Side-chain replacements in a nanobody against a bacterial response regulatory domain

The surface covered by this nanobody ran from the strands of a bacterial response regulatory domain-containing protein, through a loop and along a neighbouring helix. It offered exposed backbone, several acidic side chains, a pair of arginines and a hydrophobic patch. Every structure and binding outcome described here was computed, and none came from an experiment.

Target sequence: MRLLLIEDNARLGSLVRDGLIPQGFAVDWVETVEDAELAMKVATYDLLLVDLGLPDGDGLDIVRRSRRDKNATPILVLTARGGLDDRVTGLDAGADDYLVKPFQIPELAARCRALLRRPGASLGTQLAAGKGRAAERNRKVS

Starting nanobody: QVQLVETGGGLVQPGGSLRLSCTASGFSISGRLMTWYRQAPGKQRELVAVIAFSGGDTNYTDSVRGRFTISRDNTKNMVYLQMNSLKPEDTAVYYCNVRSSDSWGQGTQVTVSS

In the starting model, the nanobody's CDR1 lay against target Trp29, CDR2 reached target Arg2, Asp28 and Val42, and CDR3 met the stretch from target Glu31 to Asp35. Each trial made replacements in the best nanobody so far, called the parent, and was compared with it.

Trial 1. The replacement p.Ser100Asn changed a CDR3 serine that hydrogen bonded to target Thr32 and Glu34 and, through its backbone, to Asp35. Computed binding went down sharply. The variant could not be placed reliably on the target. Asparagine is also polar, so its greater size probably mattered in a niche that suited a short hydroxyl.

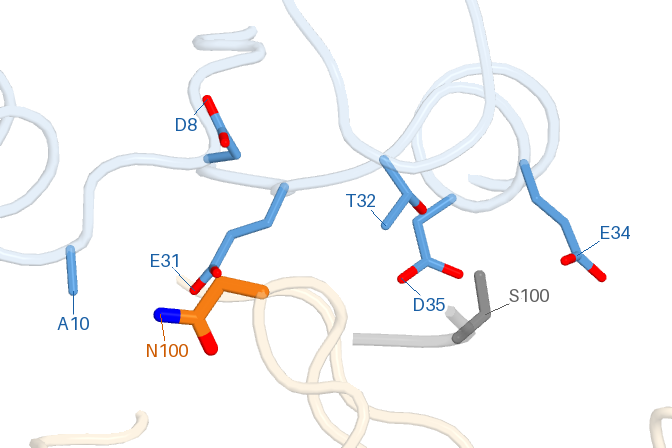
The replacement p.Ser100Asn is overlaid on the parent's pose, with the old side chain gray, the new one orange and target residues, including Thr32, Glu34 and Asp35, blue. The close-ups each come from a single predicted structure, whose polar contacts are dashed; the description keeps to bonds found in a majority of the models.

Trial 2. Here p.Thr58Ser was paired with p.Arg99Phe. Thr58 in CDR2 only grazed target Val42, whereas Arg99 in CDR3 formed a salt bridge with target Glu31. The pair sent computed binding far down and left no dependable model of the complex. Losing the positive charge beside an acidic loop seemed the likelier cause, although neither replacement was tried alone.

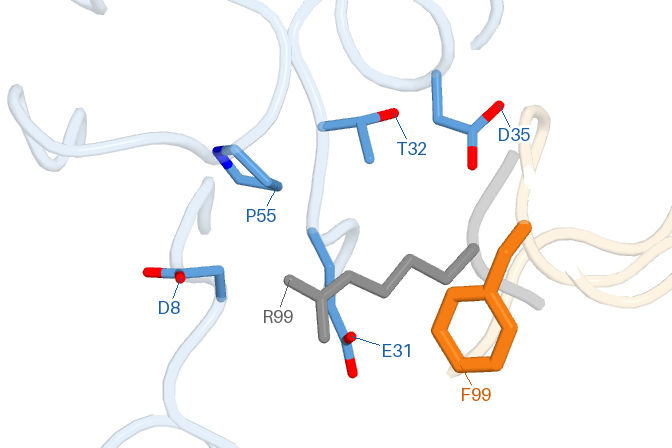
The replacement p.Arg99Phe is shown near target Glu31, Thr32 and Asp35.

Trial 3. In CDR2, p.Ser54Lys replaced a serine that hydrogen bonded to target Arg2 and Asp28 with both backbone and side chain, and also rested against Arg2. Computed binding went down steeply, and no convincing arrangement emerged. Lysine might in principle pair with Asp28, but it probably could not reproduce the serine's short-range bonds, and it brought a like charge toward Arg2.

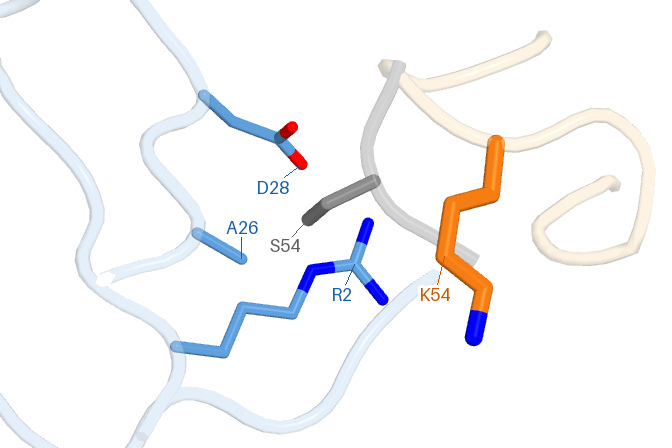
Target Arg2, Ala26 and Asp28 are drawn around p.Ser54Lys.

Trial 4. This trial combined p.Ser54Ile, p.Thr58Ala and p.Ser100Pro. Ser54 bonded to target Arg2 and Asp28, Thr58 brushed Val42, and Ser100 bonded to Thr32, Glu34 and Asp35. Computed binding went down by a wide margin, with the nanobody's position left uncertain. Both serine hydroxyls were gone, and proline also restricts the backbone and lacks an amide hydrogen, so several causes were plausible.

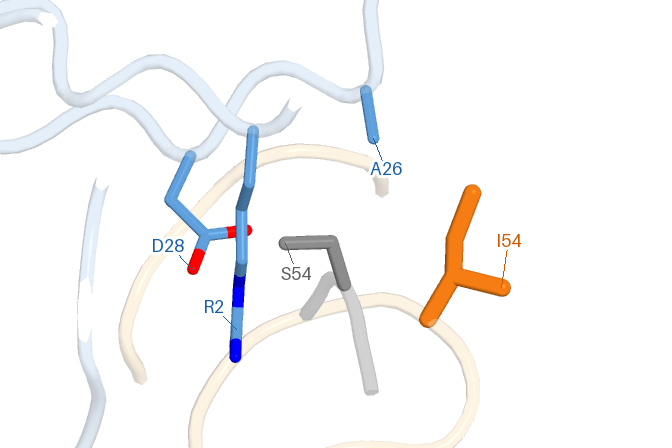
The replacement p.Ser54Ile is laid onto the parent's pose beside target Arg2 and Asp28.

Trial 5. The replacement p.Ser54Glu put an acid in place of the serine bonded to target Arg2 and Asp28, while p.Ser101Gly trimmed a CDR3 residue with no lasting partner. Computed binding went far down. Neither new residue held a contact, although binder Phe53 settled against target Val27 and Asp28 and made a backbone hydrogen bond to the latter. That apparently did not make up for the lost Ser54 bonds, and Asp28 may have repelled the glutamate.

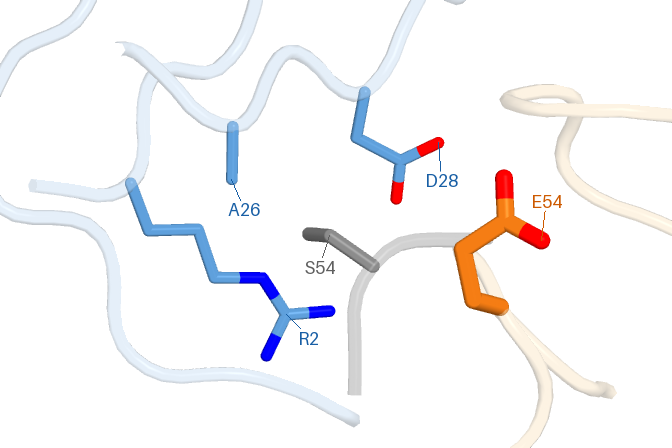
The replacement p.Ser54Glu appears with target Arg2, Ala26 and Asp28.

Trial 6. CDR1 received p.Gly31Asp and p.Thr35Ile. Gly31 shared a main-chain hydrogen bond with target Trp29, and Thr35 lay just within reach of target Leu38. Together they took computed binding down heavily, and the model gave no trustworthy contacts. Such a close approach of two backbones may leave little room for a side chain at position 31, though the isoleucine could also have contributed.

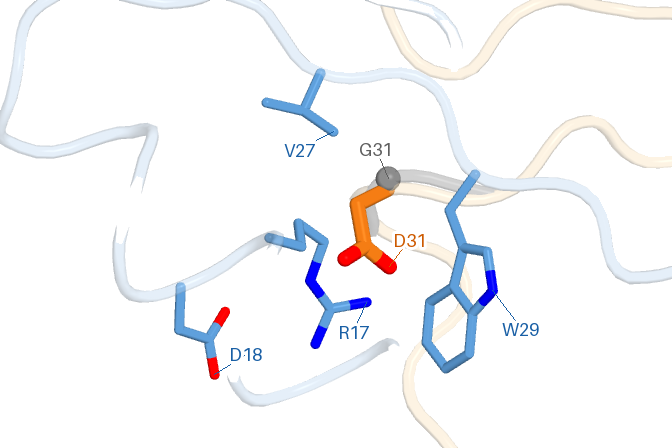
The replacement p.Gly31Asp is superimposed on the parent's pose near target Arg17 and Trp29.

Trial 7. The replacement p.Ser101Thr added a methyl group to a CDR3 serine that had no persistent contact with the target. Computed binding went up, and this variant became the parent. Thr101 lay against target Thr32 and Asp56. The branched side chain probably filled a little space at the rim of the interface while staying polar enough for its surroundings.

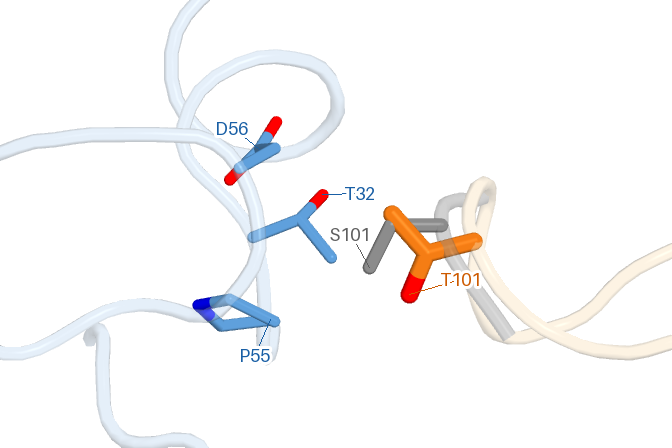
Target Thr32, Pro55 and Asp56 are shown with p.Ser101Thr.

Trial 8. The CDR1 replacements p.Ser30Tyr, p.Gly31Phe and p.Leu33Asp came together. The backbones of Ser30 and Gly31 bonded to target Arg17 and Trp29 respectively, and Leu33 nestled among target Val30, Asp35, Leu38 and Ala39. Computed binding went down greatly, and no reliable complex was found. The rings may have crowded the strand, while aspartate put a charge into a largely hydrophobic patch; their shares could not be separated.

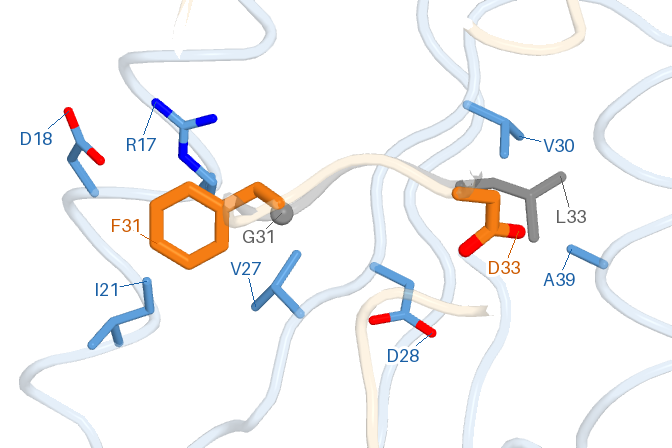
Both p.Gly31Phe and p.Leu33Asp are overlaid on the parent's pose near target Arg17, Val30 and Ala39.

Trial 9. Next, p.Phe53Tyr accompanied p.Arg99Lys. Phe53 skimmed target Val27 and Asp28, while Arg99 lay against target Glu31 in a salt bridge. With this pair computed binding went up, and both were carried forward. Tyr53 remained marginal, but Lys99 kept the salt bridge and also met target Thr32. Binder Arg32 gained packing against target Glu31, and Thr101 against target Pro55. The slimmer cation may have let the loops sit closer, although its effect was not isolated.

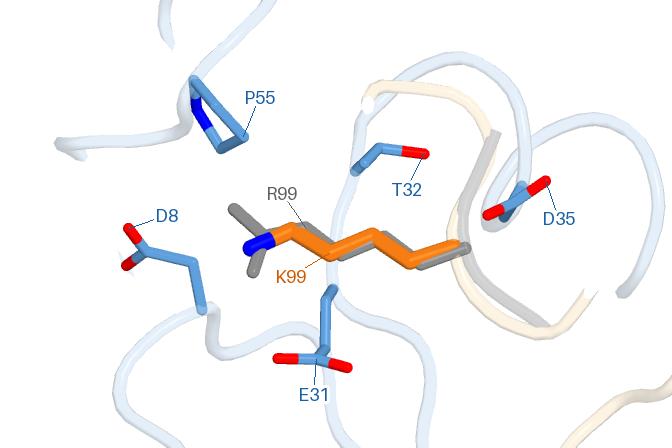
The replacement p.Arg99Lys is drawn beside target Glu31, Thr32 and Pro55.

Trial 10. This variant carried p.Ser54Ala, p.Gly55Ala and p.Lys99Arg. In the parent, Ser54 bonded to target Arg2 and Asp28, Gly55 grazed Arg2, and Lys99 engaged Glu31 and Thr32. Computed binding went down markedly. Ala54 touched target Ala26 but retained only the backbone bond to Asp28, to which Tyr53 now also bonded. Ala55 leaned on Arg2, and Arg99 kept the salt bridge without reaching Thr32. Binder Leu33 lost its packing against target Asp35, as did Thr101 against Pro55. The missing hydroxyl and looser packing may both have counted.

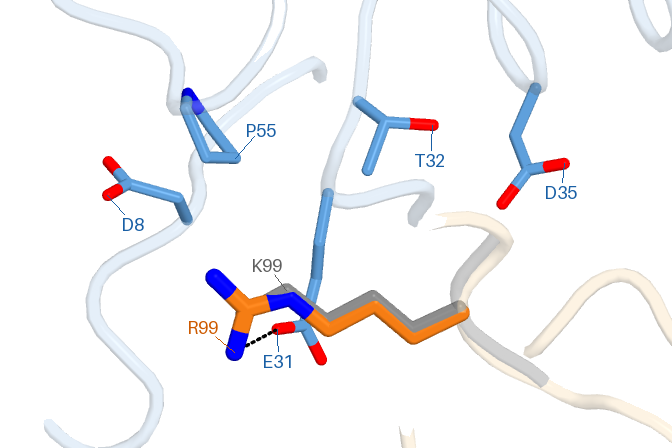
The replacement p.Lys99Arg is seen with target Glu31, Thr32 and Pro55.

Trial 11. With p.Ser100Tyr, an aromatic residue replaced the serine bonded to target Thr32, Glu34 and Asp35. Computed binding went a long way down, and the nanobody had no well-defined position. Tyrosine carries its hydroxyl much farther from the backbone, so, as with asparagine, size was the likely obstacle.

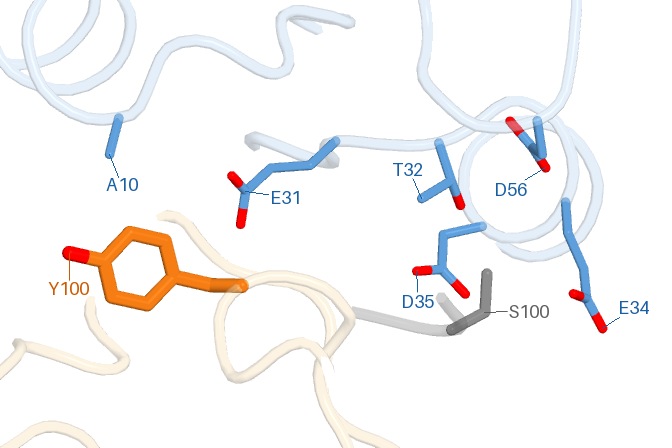
The replacement p.Ser100Tyr is laid onto the parent's pose among target Thr32, Glu34 and Asp35.

Trial 12. Lysines entered through p.Leu33Lys and p.Tyr53Lys. Leu33 sat against target Val30, Asp35 and Ala39, while Tyr53 made only glancing contact with target Val27 and Asp28. Computed binding went down sharply, leaving no credible interface to inspect. Despite the nearby acids, burying a charge in the leucine's place was probably costly, though the other lysine could not be excluded as a cause.

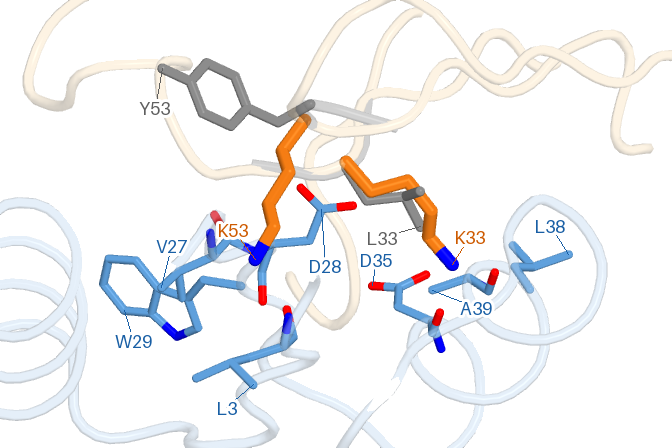
Both p.Leu33Lys and p.Tyr53Lys are superimposed on the parent's pose near target Asp28, Asp35 and Ala39.

Trial 13. The replacements p.Thr58Ile and p.Asn59Asp changed CDR2 neighbours that each lightly touched target Val42. They brought computed binding far down. Ile58 stayed peripheral and Asp59 pressed against Val42, while binder Leu33 lost its packing against target Asp35, and Thr101 against Pro55. A carboxylate beside a hydrophobic side chain may have been unfavourable, but these modest shifts did not fully explain so large a drop.

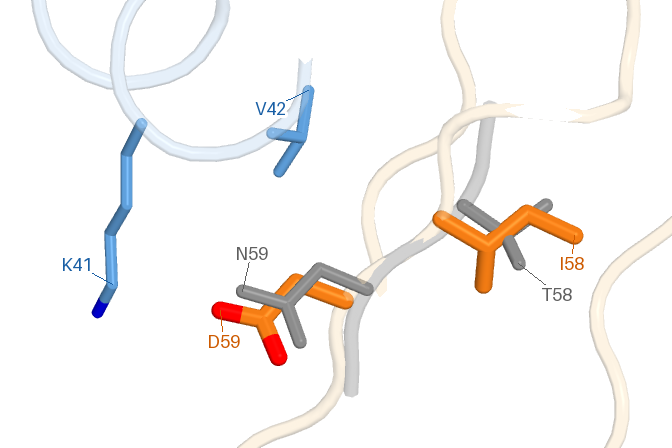
Target Lys41 and Val42 are drawn with p.Asn59Asp and p.Thr58Ile.

Trial 14. Here p.Ser54Gly removed the side chain bonded to target Arg2 and Asp28, and p.Asn59His enlarged a residue that brushed target Val42. Computed binding went down steeply. His59 lay against target Lys41 and Val42, but Gly54 held no stable contact, and binder Arg32 stopped packing against target Glu31. Even the backbone bonds at position 54 vanished, suggesting that serine had helped hold the turn in shape.

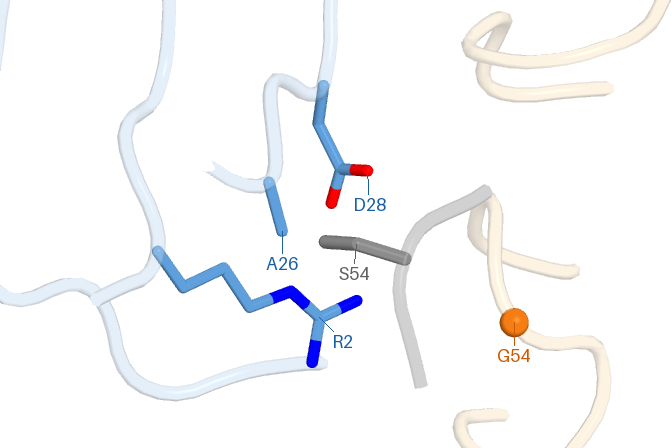
The replacement p.Ser54Gly is shown beside target Arg2, Ala26 and Asp28.

Trial 15. The single replacement p.Gly55Asp placed an acid where a CDR2 glycine just reached target Arg2. Computed binding went down by a large amount. Asp55 did pack against Arg2 and form a salt bridge, but the backbone of binder Ser54 lost its hydrogen bond to that arginine. The new ion pair probably came at the expense of the turn's geometry.

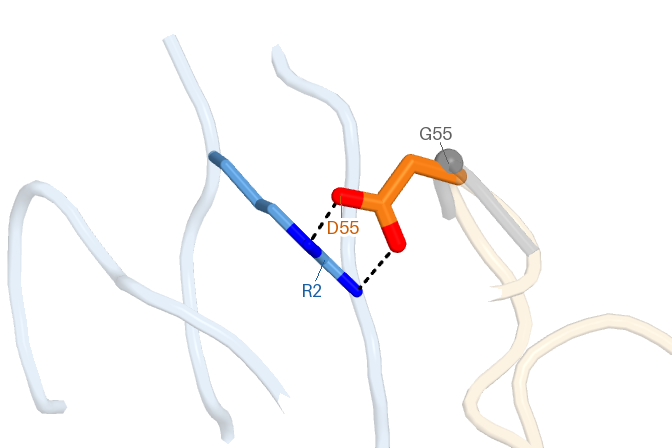
The replacement p.Gly55Asp appears next to target Arg2.

Trial 16. Side chains were trimmed by p.Ser30Ala, p.Val50Ala and p.Tyr53Gly. Ser30 had a backbone bond to target Arg17, Val50 in CDR2 rested on target Val42, and Tyr53 grazed Val27 and Asp28. Computed binding went up, and all three entered the parent. Ala30 now scarcely reached Arg17, Ala50 met target Leu38, and the Gly53 backbone hydrogen bonded to Asp28. Less bulk may have let CDR2 settle more comfortably, but no single replacement could be credited.

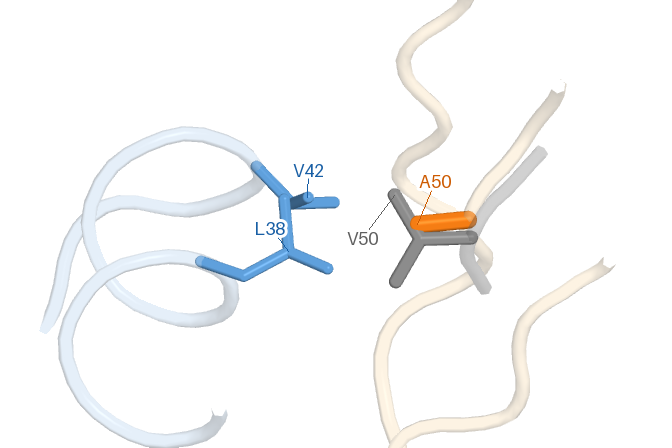
Target Leu38 and Val42 are shown with p.Val50Ala.

Trial 17. The replacement p.Ala50Phe put a ring where alanine touched target Leu38. Computed binding stayed about level, and the parent was kept. Phe50 spread across target Leu38, Lys41 and Val42, and binder Tyr37 gained a hydrogen bond to target Glu34. The position seemed to accept small or large hydrophobic residues, and the added contacts brought no clear predicted benefit.

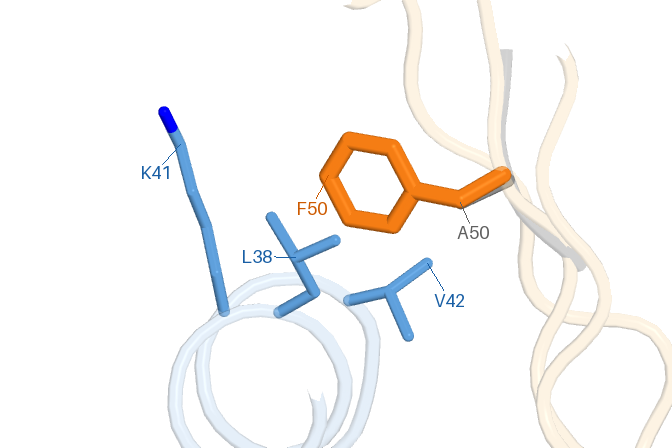
The replacement p.Ala50Phe is drawn with target Leu38, Lys41 and Val42.

The best design was the one from trial 16, whose computed binding had gone far up from the start. Relative to the starting nanobody it carried p.Ser30Ala, p.Val50Ala, p.Phe53Gly, p.Arg99Lys and p.Ser101Thr, and its interface was predicted with confidence.

Final nanobody: QVQLVETGGGLVQPGGSLRLSCTASGFSIAGRLMTWYRQAPGKQRELVAAIAGSGGDTNYTDSVRGRFTISRDNTKNMVYLQMNSLKPEDTAVYYCNVKSTDSWGQGTQVTVSS

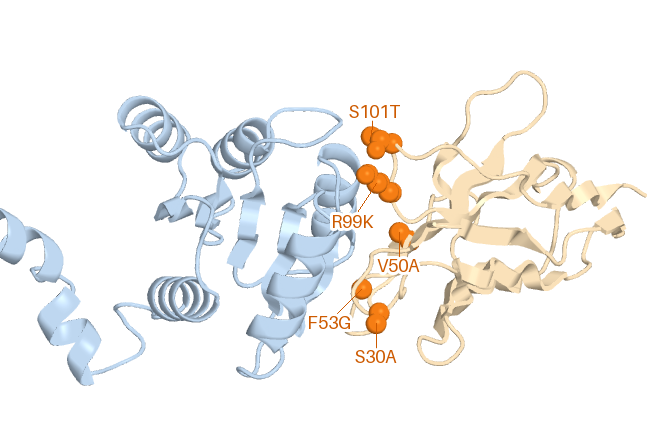
The whole final complex is shown with the target pale blue, the binder pale orange and the side chains that differ from the start as orange spheres.

For this target, the predictions favoured compact residues that preserved close hydrogen bonds. Binder Ser54, facing target Arg2 and Asp28, and Ser100, facing Thr32, Glu34 and Asp35, were the clearest cases, since every variant that changed either lost much computed binding. Glycine was preferred to aspartate at position 55. Combined replacements also suggested keeping Gly31 against the backbone of target Trp29, and a hydrophobic Leu33 against Val30, Leu38 and Ala39.

Around that core, the favoured design met target Glu31 with positive Arg32 and Lys99, and set Thr101 against target Thr32, Pro55 and Asp56. Binder Asp57 paired with target Arg2 and framework Leu47 covered Leu38, though neither was varied. Position 50 accepted hydrophobic side chains of different sizes, and position 53 needed no ring. The predictions argued against bulk at the two serines, against charges facing the hydrophobic patch, and against adding a salt bridge at the cost of an existing backbone hydrogen bond.